Side-chain preferences at the surface of a stress responsive A/B barrel protein

An arginine stands out on one helix of the target, a stress responsive A/B barrel domain-containing protein from Oscillatoriales. Its charged tip and long aliphatic stem offer a binder both polar and nonpolar contact. The structures and binding effects described here came from prediction, not measurement, and are best read as plausible estimates.

Target sequence: MPKIPLTSLGGLLIVAAFKLGQMNPTVAIASNPEPPSPSEPPVHHIVLIKLQPDVTPEEIEQTIEDNRRLISAIPGVLEVSLGPKARDDREVHLKDYDLGLYVKLSNNADLDIYGPHPNHQEFLARNRSKIANIRVIDFYGE

Starting binder, 64 residues: MNLWERKKALFKEYQNGMSDEETAEKLKRILKEADERGEKDLMGVDPDKMTIKELVLYLKLDFA

Modelled complex:
Amino acid sequence: MPKIPLTSLGGLLIVAAFKLGQMNPTVAIASNPEPPSPSEPPVHHIVLIKLQPDVTPEEIEQTIEDNRRLISAIPGVLEVSLGPKARDDREVHLKDYDLGLYVKLSNNADLDIYGPHPNHQEFLARNRSKIANIRVIDFYGE
Amino acid sequence: MNLWERKKALFKEYQNGMSDEETAEKLKRILKEADERGEKDLMGVDPDKMTIKELVLYLKLDFA
Repeated sequence: MPKIPLTSLGGLLIVAAFKLGQMNPTVAIASNPEPPSPSEPPVHHIVLIKLQPDVTPEEIEQTIEDNRRLISAIPGVLEVSLGPKARDDREVHLKDYDLGLYVKLSNNADLDIYGPHPNHQEFLARNRSKIANIRVIDFYGE
Repeated sequence: MNLWERKKALFKEYQNGMSDEETAEKLKRILKEADERGEKDLMGVDPDKMTIKELVLYLKLDFA
């Protein structure tokens, strides 16, 4: 049976034993068996980047290449993408940003490797002057 | 504490409500003290030439 490493939980309702007596055999407290310690699930790291108004298309292309070269090589990074808005014409679209950055990390702890990693720091050193603001989302998922 | 750990601790205080002004001032001190110890900041900027807003963004970007 393939294992499910992303959550420590495979369906969990716990019923207990009630040697105390009363109760109450209609309620079993199942302790879920302790699963093996699976890997944590991947984390999707998304950054919406607002650029300074004077950033040129050539500078954007350099940032995209820097992301591909530097960020993709960080341990635990499974996927990278960086590019301009695809759409913002729907009422529910966020509109006040210029680039979307996506990084898929193998687990939550890899964020702690990612931040201080020399490649991430070089990416920032080369690109932070282009950035006016950021918004960040980190969420789990397969 | 090395430079990264000092920035991380400062970012925690910032998240807990430290003002932008105090955060910027502490970051300048952290960067200058690291430089005195030979612990180079990869960013390569002069903190004394940065505004409060730029210093706070600098710190936020490290933890983005």

That arginine, R128, lay in a site of helices, loops and strands. Positions above 64 belong to the target, and lower ones to the binder unless stated otherwise. Each round mutated the reference, the best design so far.

Round 1 combined W4Y, F63Y and A64L. W4 had rested on G115 and P116, F63 had no steady contact, and the A64 backbone hydrogen-bonded to target H45. The model predicted greatly improved binding, and all three mutations entered the reference. Y4 kept its partners and Y63 only grazed the strands, while L64 lay against F123, L124 and I134, its backbone bonding to Y114 and H120. Filling this hydrophobic pocket plausibly helped, although no mutation was isolated.

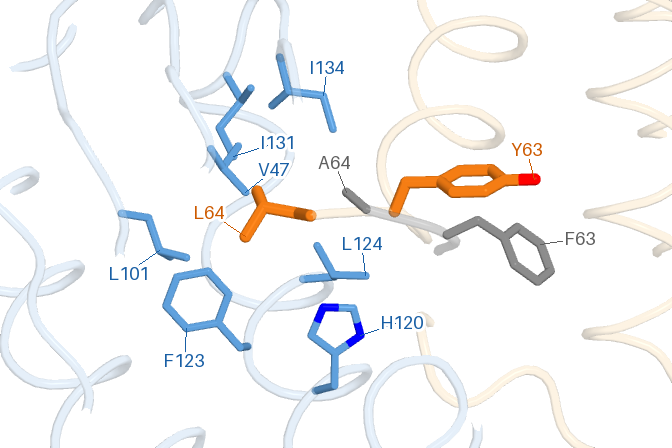
A64L and F63Y near target H120, F123, L124 and I134, with old side chains gray, new ones orange and target residues blue. Each close-up shows one of several predicted models, with close polar atoms joined by dashes; the text counts only contacts that most of the models share.

Round 2 introduced Y4F, L57R and L64V, altering residues that touched G115 and P116, A132, and the pocket, respectively. The predicted complex was far looser than with the reference. F4 kept its contacts, R57 merely brushed the target, V64 no longer reached F123, and the D62 bond to Q121 disappeared. Valine may have been too short, but its share was uncertain.

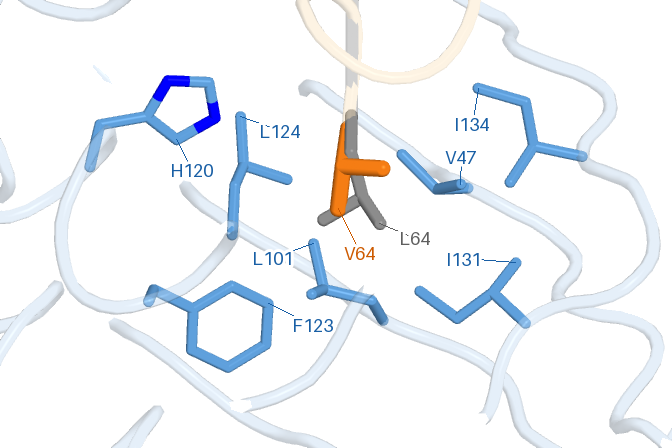
L64V beside target F123, L124 and I134.

Round 3 made K7N, M50G and Y63M, at residues lightly touching Q121, R128 and the strands, respectively. Association was strongly disfavored in the prediction. None of the replacements held a steady contact, and L64 shifted toward target V47, losing Y114, H120 and F123. These peripheral residues may have helped position the binder's end.

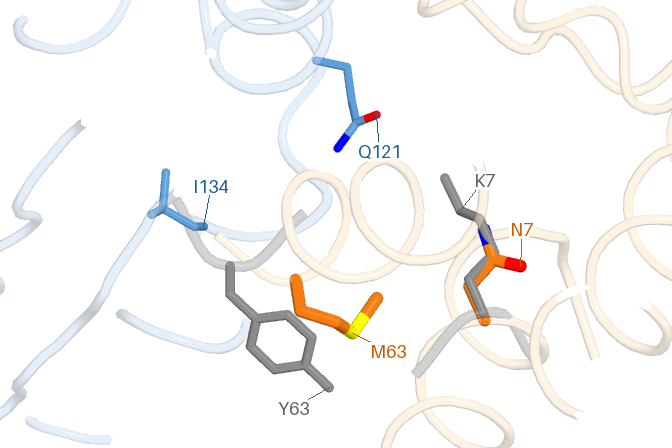
Y63M and K7N with target Q121 and I134.

Round 4 tested L61Q in the binder's third helix, where leucine had nestled against R128, I131 and I134. The variant was predicted to be a much weaker binder. Glutamine hydrogen-bonded to the backbone of R128 and I131 but gave up I134, and L42 and V45 lost their contacts. Polar bonds apparently could not replace a close nonpolar fit.

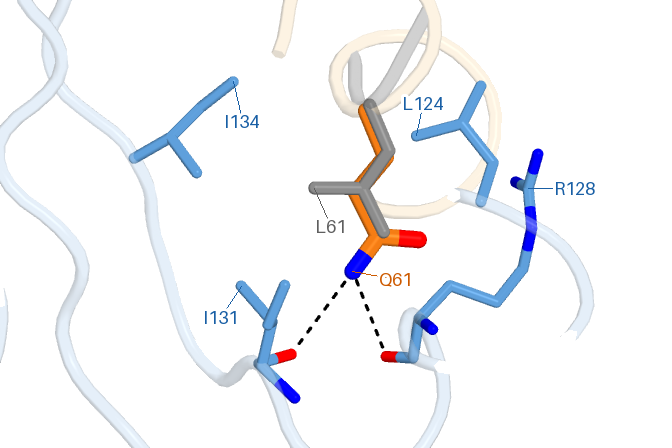
L61Q among target L124, R128, I131 and I134.

Round 5 brought Y4R to the first helix, replacing the ring over G115 and P116. In the model, this appeared to impair binding. Arginine kept both contacts, but L42 left P118 and D62 lost Q121. A flexible, charged chain probably steadied this edge less well than a ring.

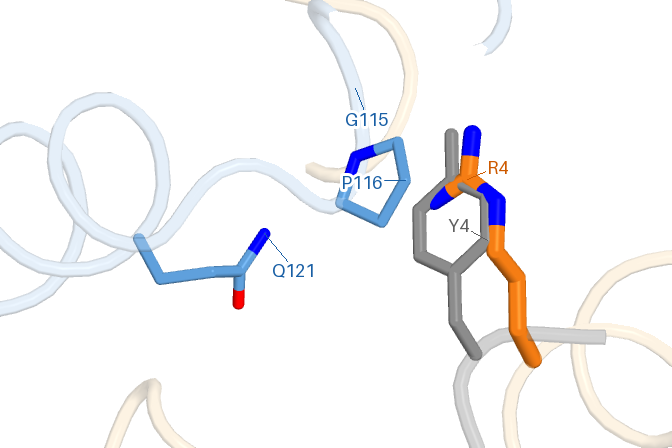
Y4R near target G115, P116 and Q121.

Round 6 applied M43Y to a loop methionine lying across L124 and R128. The model indicated poorer binding. Tyrosine touched A125 instead, and neighboring L42 and V45 lost their contacts, although Y58 gained R128. The rigid ring may have displaced the loop.

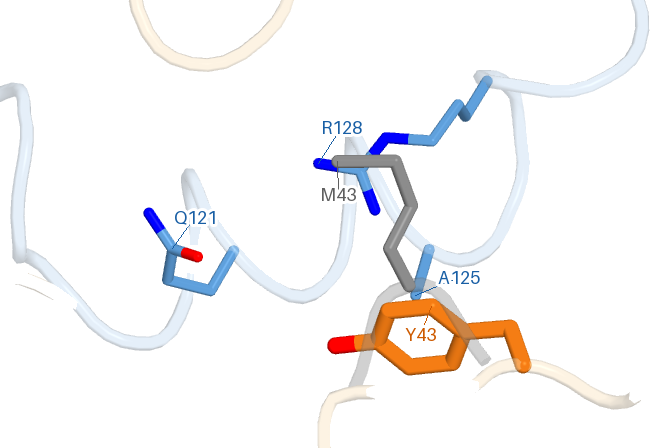
M43Y near target Q121, A125 and R128, with the old binder laid onto the new pose.

Round 7 joined M43F, L61M and L64F, at residues that together covered the surface from F123 to I134. The complex was expected to be far looser. The model could not place the binder reliably, so crowding by the new rings remained only a conjecture.

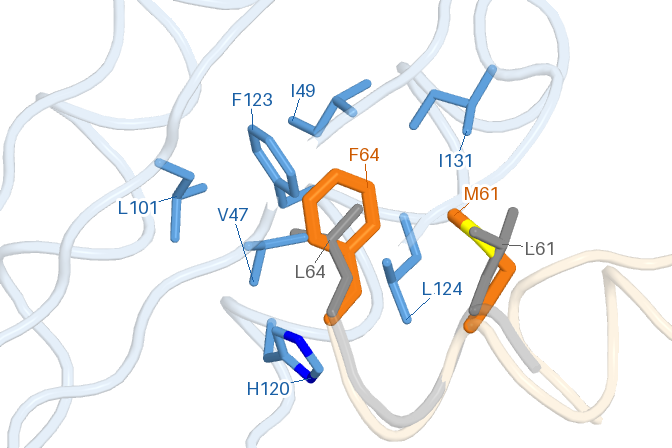
L64F and L61M with target F123, L124 and I131.

Round 8 returned to the tyrosine over G115 and P116 with Y4K. Predicted association fell far below that of the reference. Lysine made no steady contact, and D62 again lost Q121. Arginine's flat guanidinium group had perhaps partly imitated a ring, which lysine could not do.

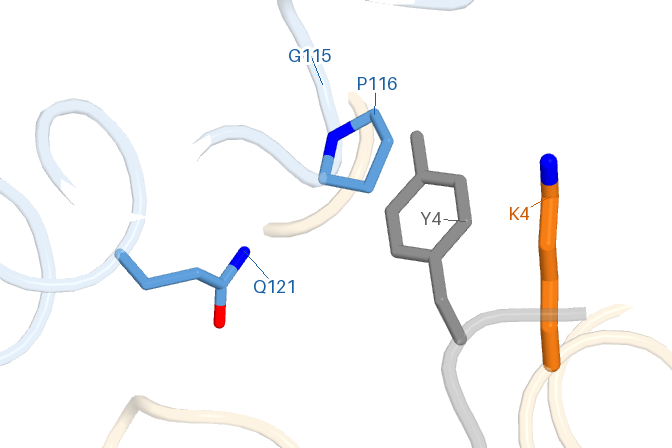
Y4K near target G115, P116 and Q121.

Round 9 examined D62Q, at an aspartate hydrogen-bonded to Q121. The variant was predicted to bind more strongly and became the reference. Glutamine kept the same bond, so the contacts did not explain the gain. A longer, neutral side chain may simply have cost less to desolvate.

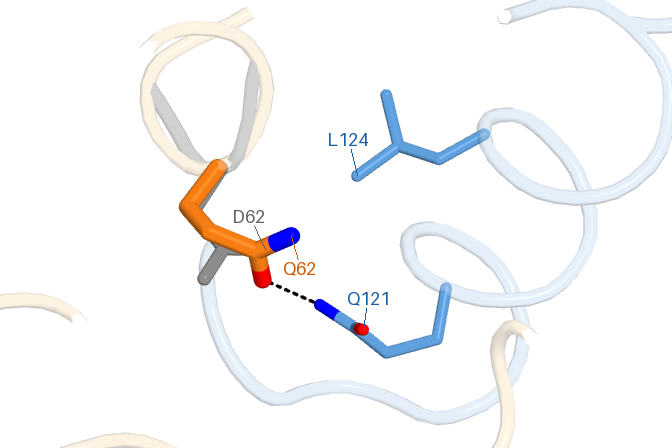
D62Q beside target Q121 and L124.

Round 10 made L57Y, where leucine had rested on A132. The mutation appeared to impair modelled binding severely. Tyrosine spread across I131, A132 and N133 and formed hydrogen bonds to the target backbone, and K8 gained a salt bridge to D112, but L61 lost I131. The ring possibly won its contacts by unseating L61.

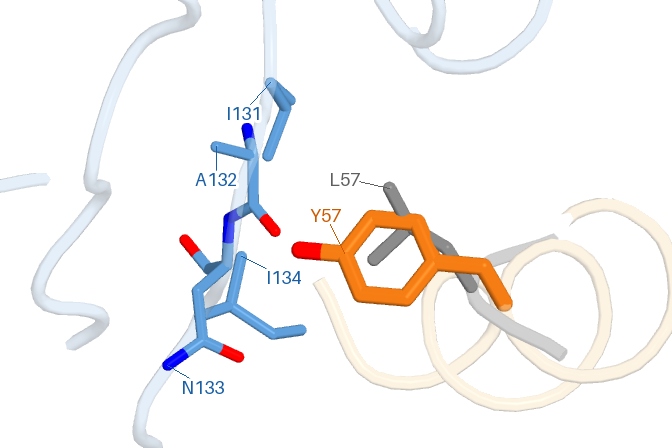
L57Y with target I131, A132, N133 and I134.

Round 11 combined L42Y, T51S and L57I. L42 had touched P118 and Q121, T51 nothing steadily, and L57 A132. The model predicted reduced binding. Y42 kept its partners, S51 stayed clear, and I57 only skimmed I131 and A132. M43 moved from R128 toward Q121 and A125, suggesting a disturbed loop, though this round could not assign the cause.

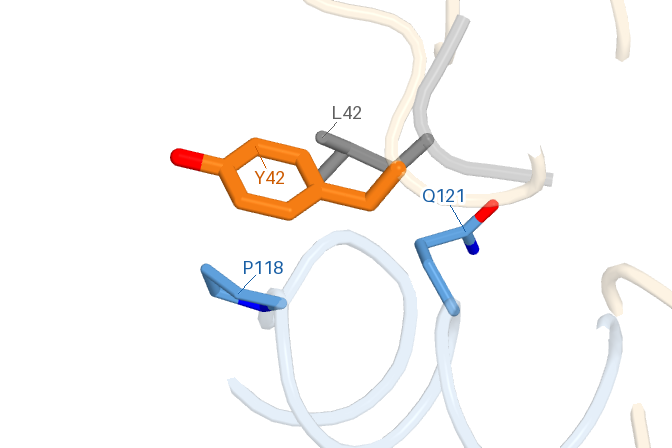
L42Y against target P118 and Q121.

Round 12 introduced K7R, L61W and L64Q, changing the light contact with Q121 and both leucines adjoining I134. The predicted complex was much looser, and no dependable binding arrangement emerged. A bulky indole and a polar amide plausibly suited the leucine sites poorly, but their effects were inseparable.

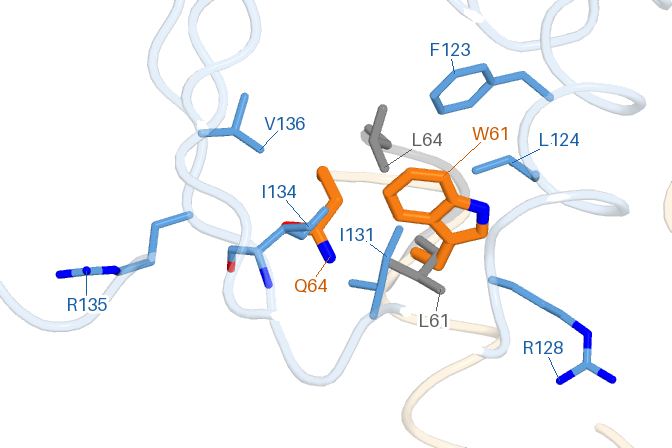
L64Q and L61W near target F123, L124, R128 and I134, with the variant laid onto the earlier design's pose.

Round 13 brought together Y4W, Q62S and L64V, at the contacts with G115 and P116, Q121, and the pocket, respectively. Computed association was heavily disfavored. W4 kept its partners, but S62 lost Q121 and V64 again missed F123. K60 also lost the hydrogen bonds to N133 and the I134 backbone that it made in the reference. The shortened side chains were plausible, unproven causes.

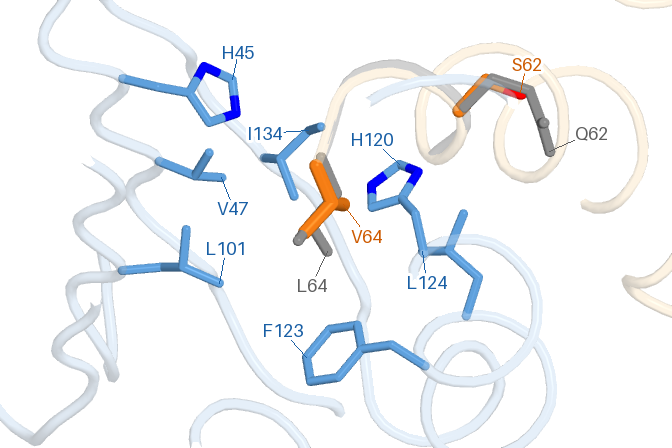
L64V and Q62S with target H120, F123, L124 and I134.

Round 14 tested L57I alone, at the leucine over A132. The variant was predicted to bind about as well as the reference, which was retained. Isoleucine touched I131 and A132 only lightly, suggesting that modest size mattered more here than close packing. It was therefore unlikely to explain round 11 by itself.

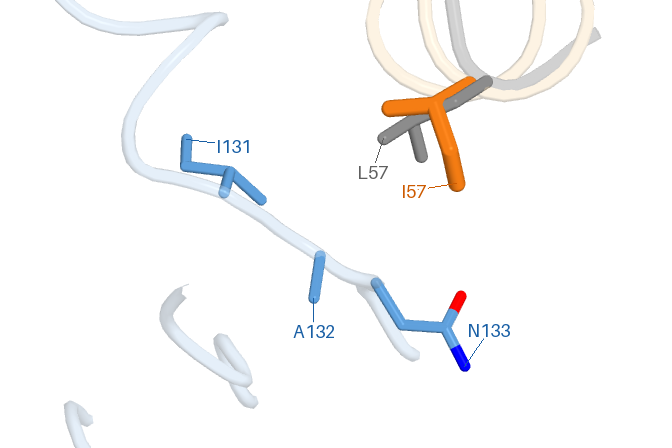
L57I near target I131, A132 and N133.

Round 15 isolated L42Y, at the contact with P118 and Q121. The mutation appeared to weaken predicted binding. Tyrosine retained both partners, while M43 gained A125 and M50 gained R128. These contacts offered no clear explanation, but L42Y could have accounted for the decline in round 11.

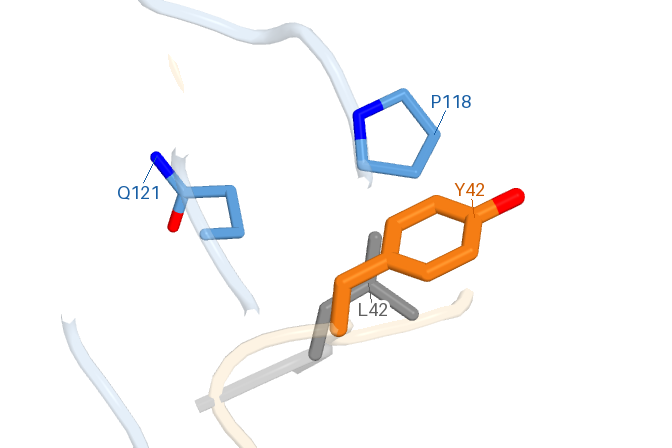
L42Y beside target P118 and Q121.

Round 16 applied L61Y to the leucine among R128, I131 and I134. The model predicted far poorer binding. Tyrosine reached L124 and bonded to the I131 backbone but lost I134, while M43 left R128, K60 lost its bond to I134, and Q62 lost Q121. Like glutamine, it seemed to trade leucine's fit for polar contact at its neighbors' expense.

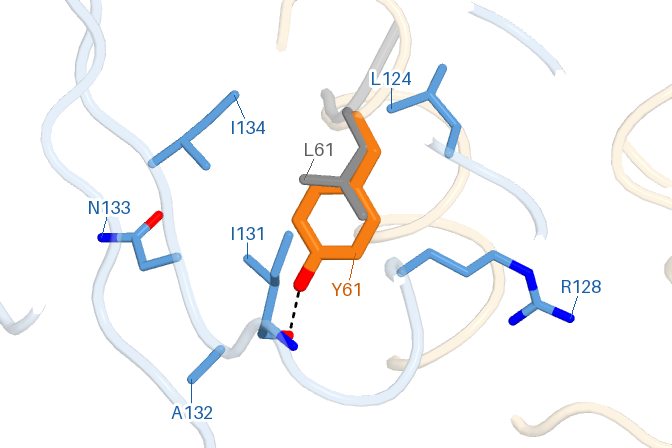
L61Y among target L124, R128, I131 and I134.

Round 17 combined M43L, V45I and L64D, at two loop residues touching R128 and the leucine in the pocket. The complex was expected to be much looser, and the binder's placement was uncertain. Burying a carboxylate among hydrophobic residues would be costly, but the loop mutations may also have contributed.

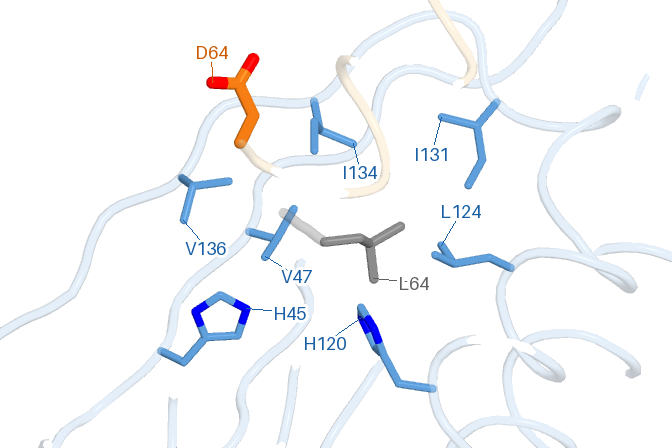
L64D near target H120, L124 and I134, with the variant laid onto the earlier design's pose.

Round 18 made G44K, at a loop glycine without steady target contact. Predicted association was on par with the reference, which stayed in place. Lysine likewise found no partner, presumably facing solvent.

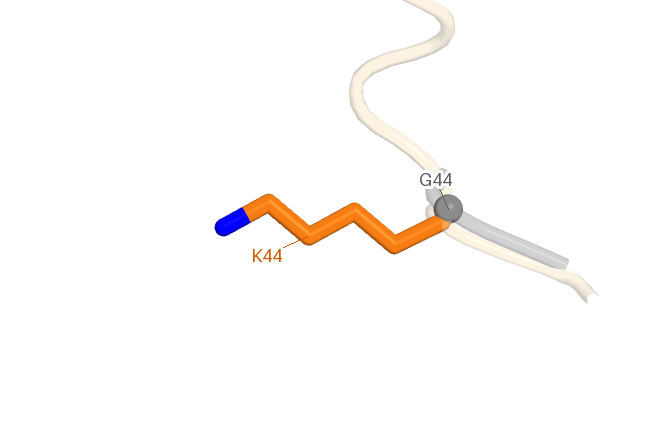
G44K, with no target residue close enough to be drawn.

Round 19 tested V45Y, at the binder valine against R128. The variant was predicted to be a far weaker binder. Tyrosine still touched R128, so the contacts left the result unexplained, although the larger ring may have strained the loop.

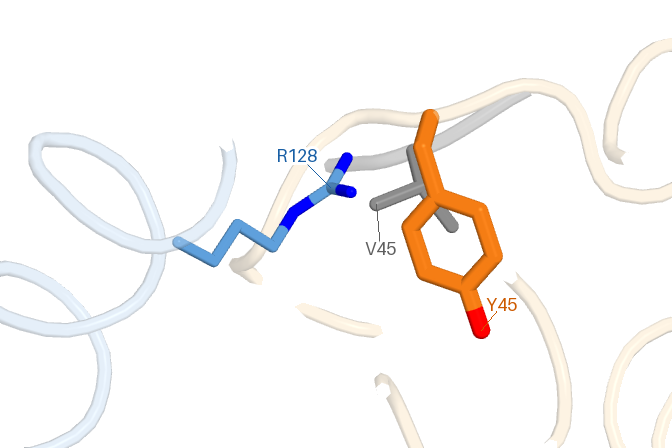
V45Y beside target R128.

The best design was that of round 9, carrying W4Y, D62Q, F63Y and A64L. It was predicted to bind far better than the starting binder, with a confidently modelled interface.

Final binder sequence: MNLYERKKALFKEYQNGMSDEETAEKLKRILKEADERGEKDLMGVDPDKMTIKELVLYLKLQYL

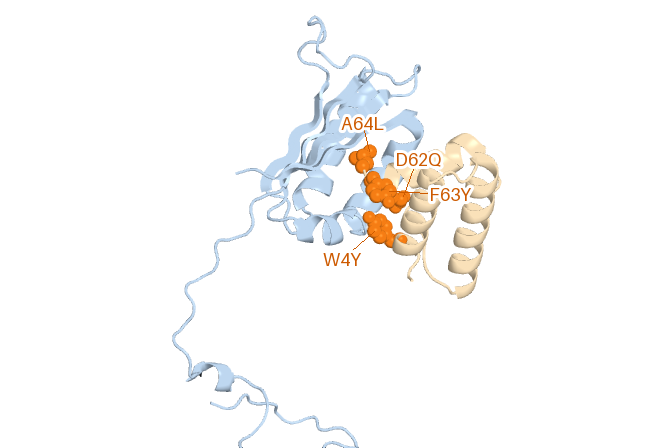
The final complex, with the target pale blue, the binder pale orange and side chains differing from the start as orange spheres.

For this target, the predictions favored a hydrophobic center of moderately sized side chains. Leucine at binder position 61 fitted R128, I131 and I134, while leucine at 64 met F123, L124 and I134 and bonded through its backbone to Y114 and H120, although it was never varied alone. Around this center, the model preferred tyrosine at 4 over G115 and P116, leucine at 42 against P118 and Q121, methionine at 43 and valine at 45 along R128, and leucine or isoleucine at 57 near A132. Polar contact came from glutamine at 62, bonded to Q121, and the unvaried lysine at 60, bonded to N133 and I134.

The predictions argued against positive charge at 4, glutamine at 61, and tyrosine at 42, 43, 45, 57 or 61. Additional hydrogen bonds brought no predicted benefit where they came at the expense of existing hydrophobic packing.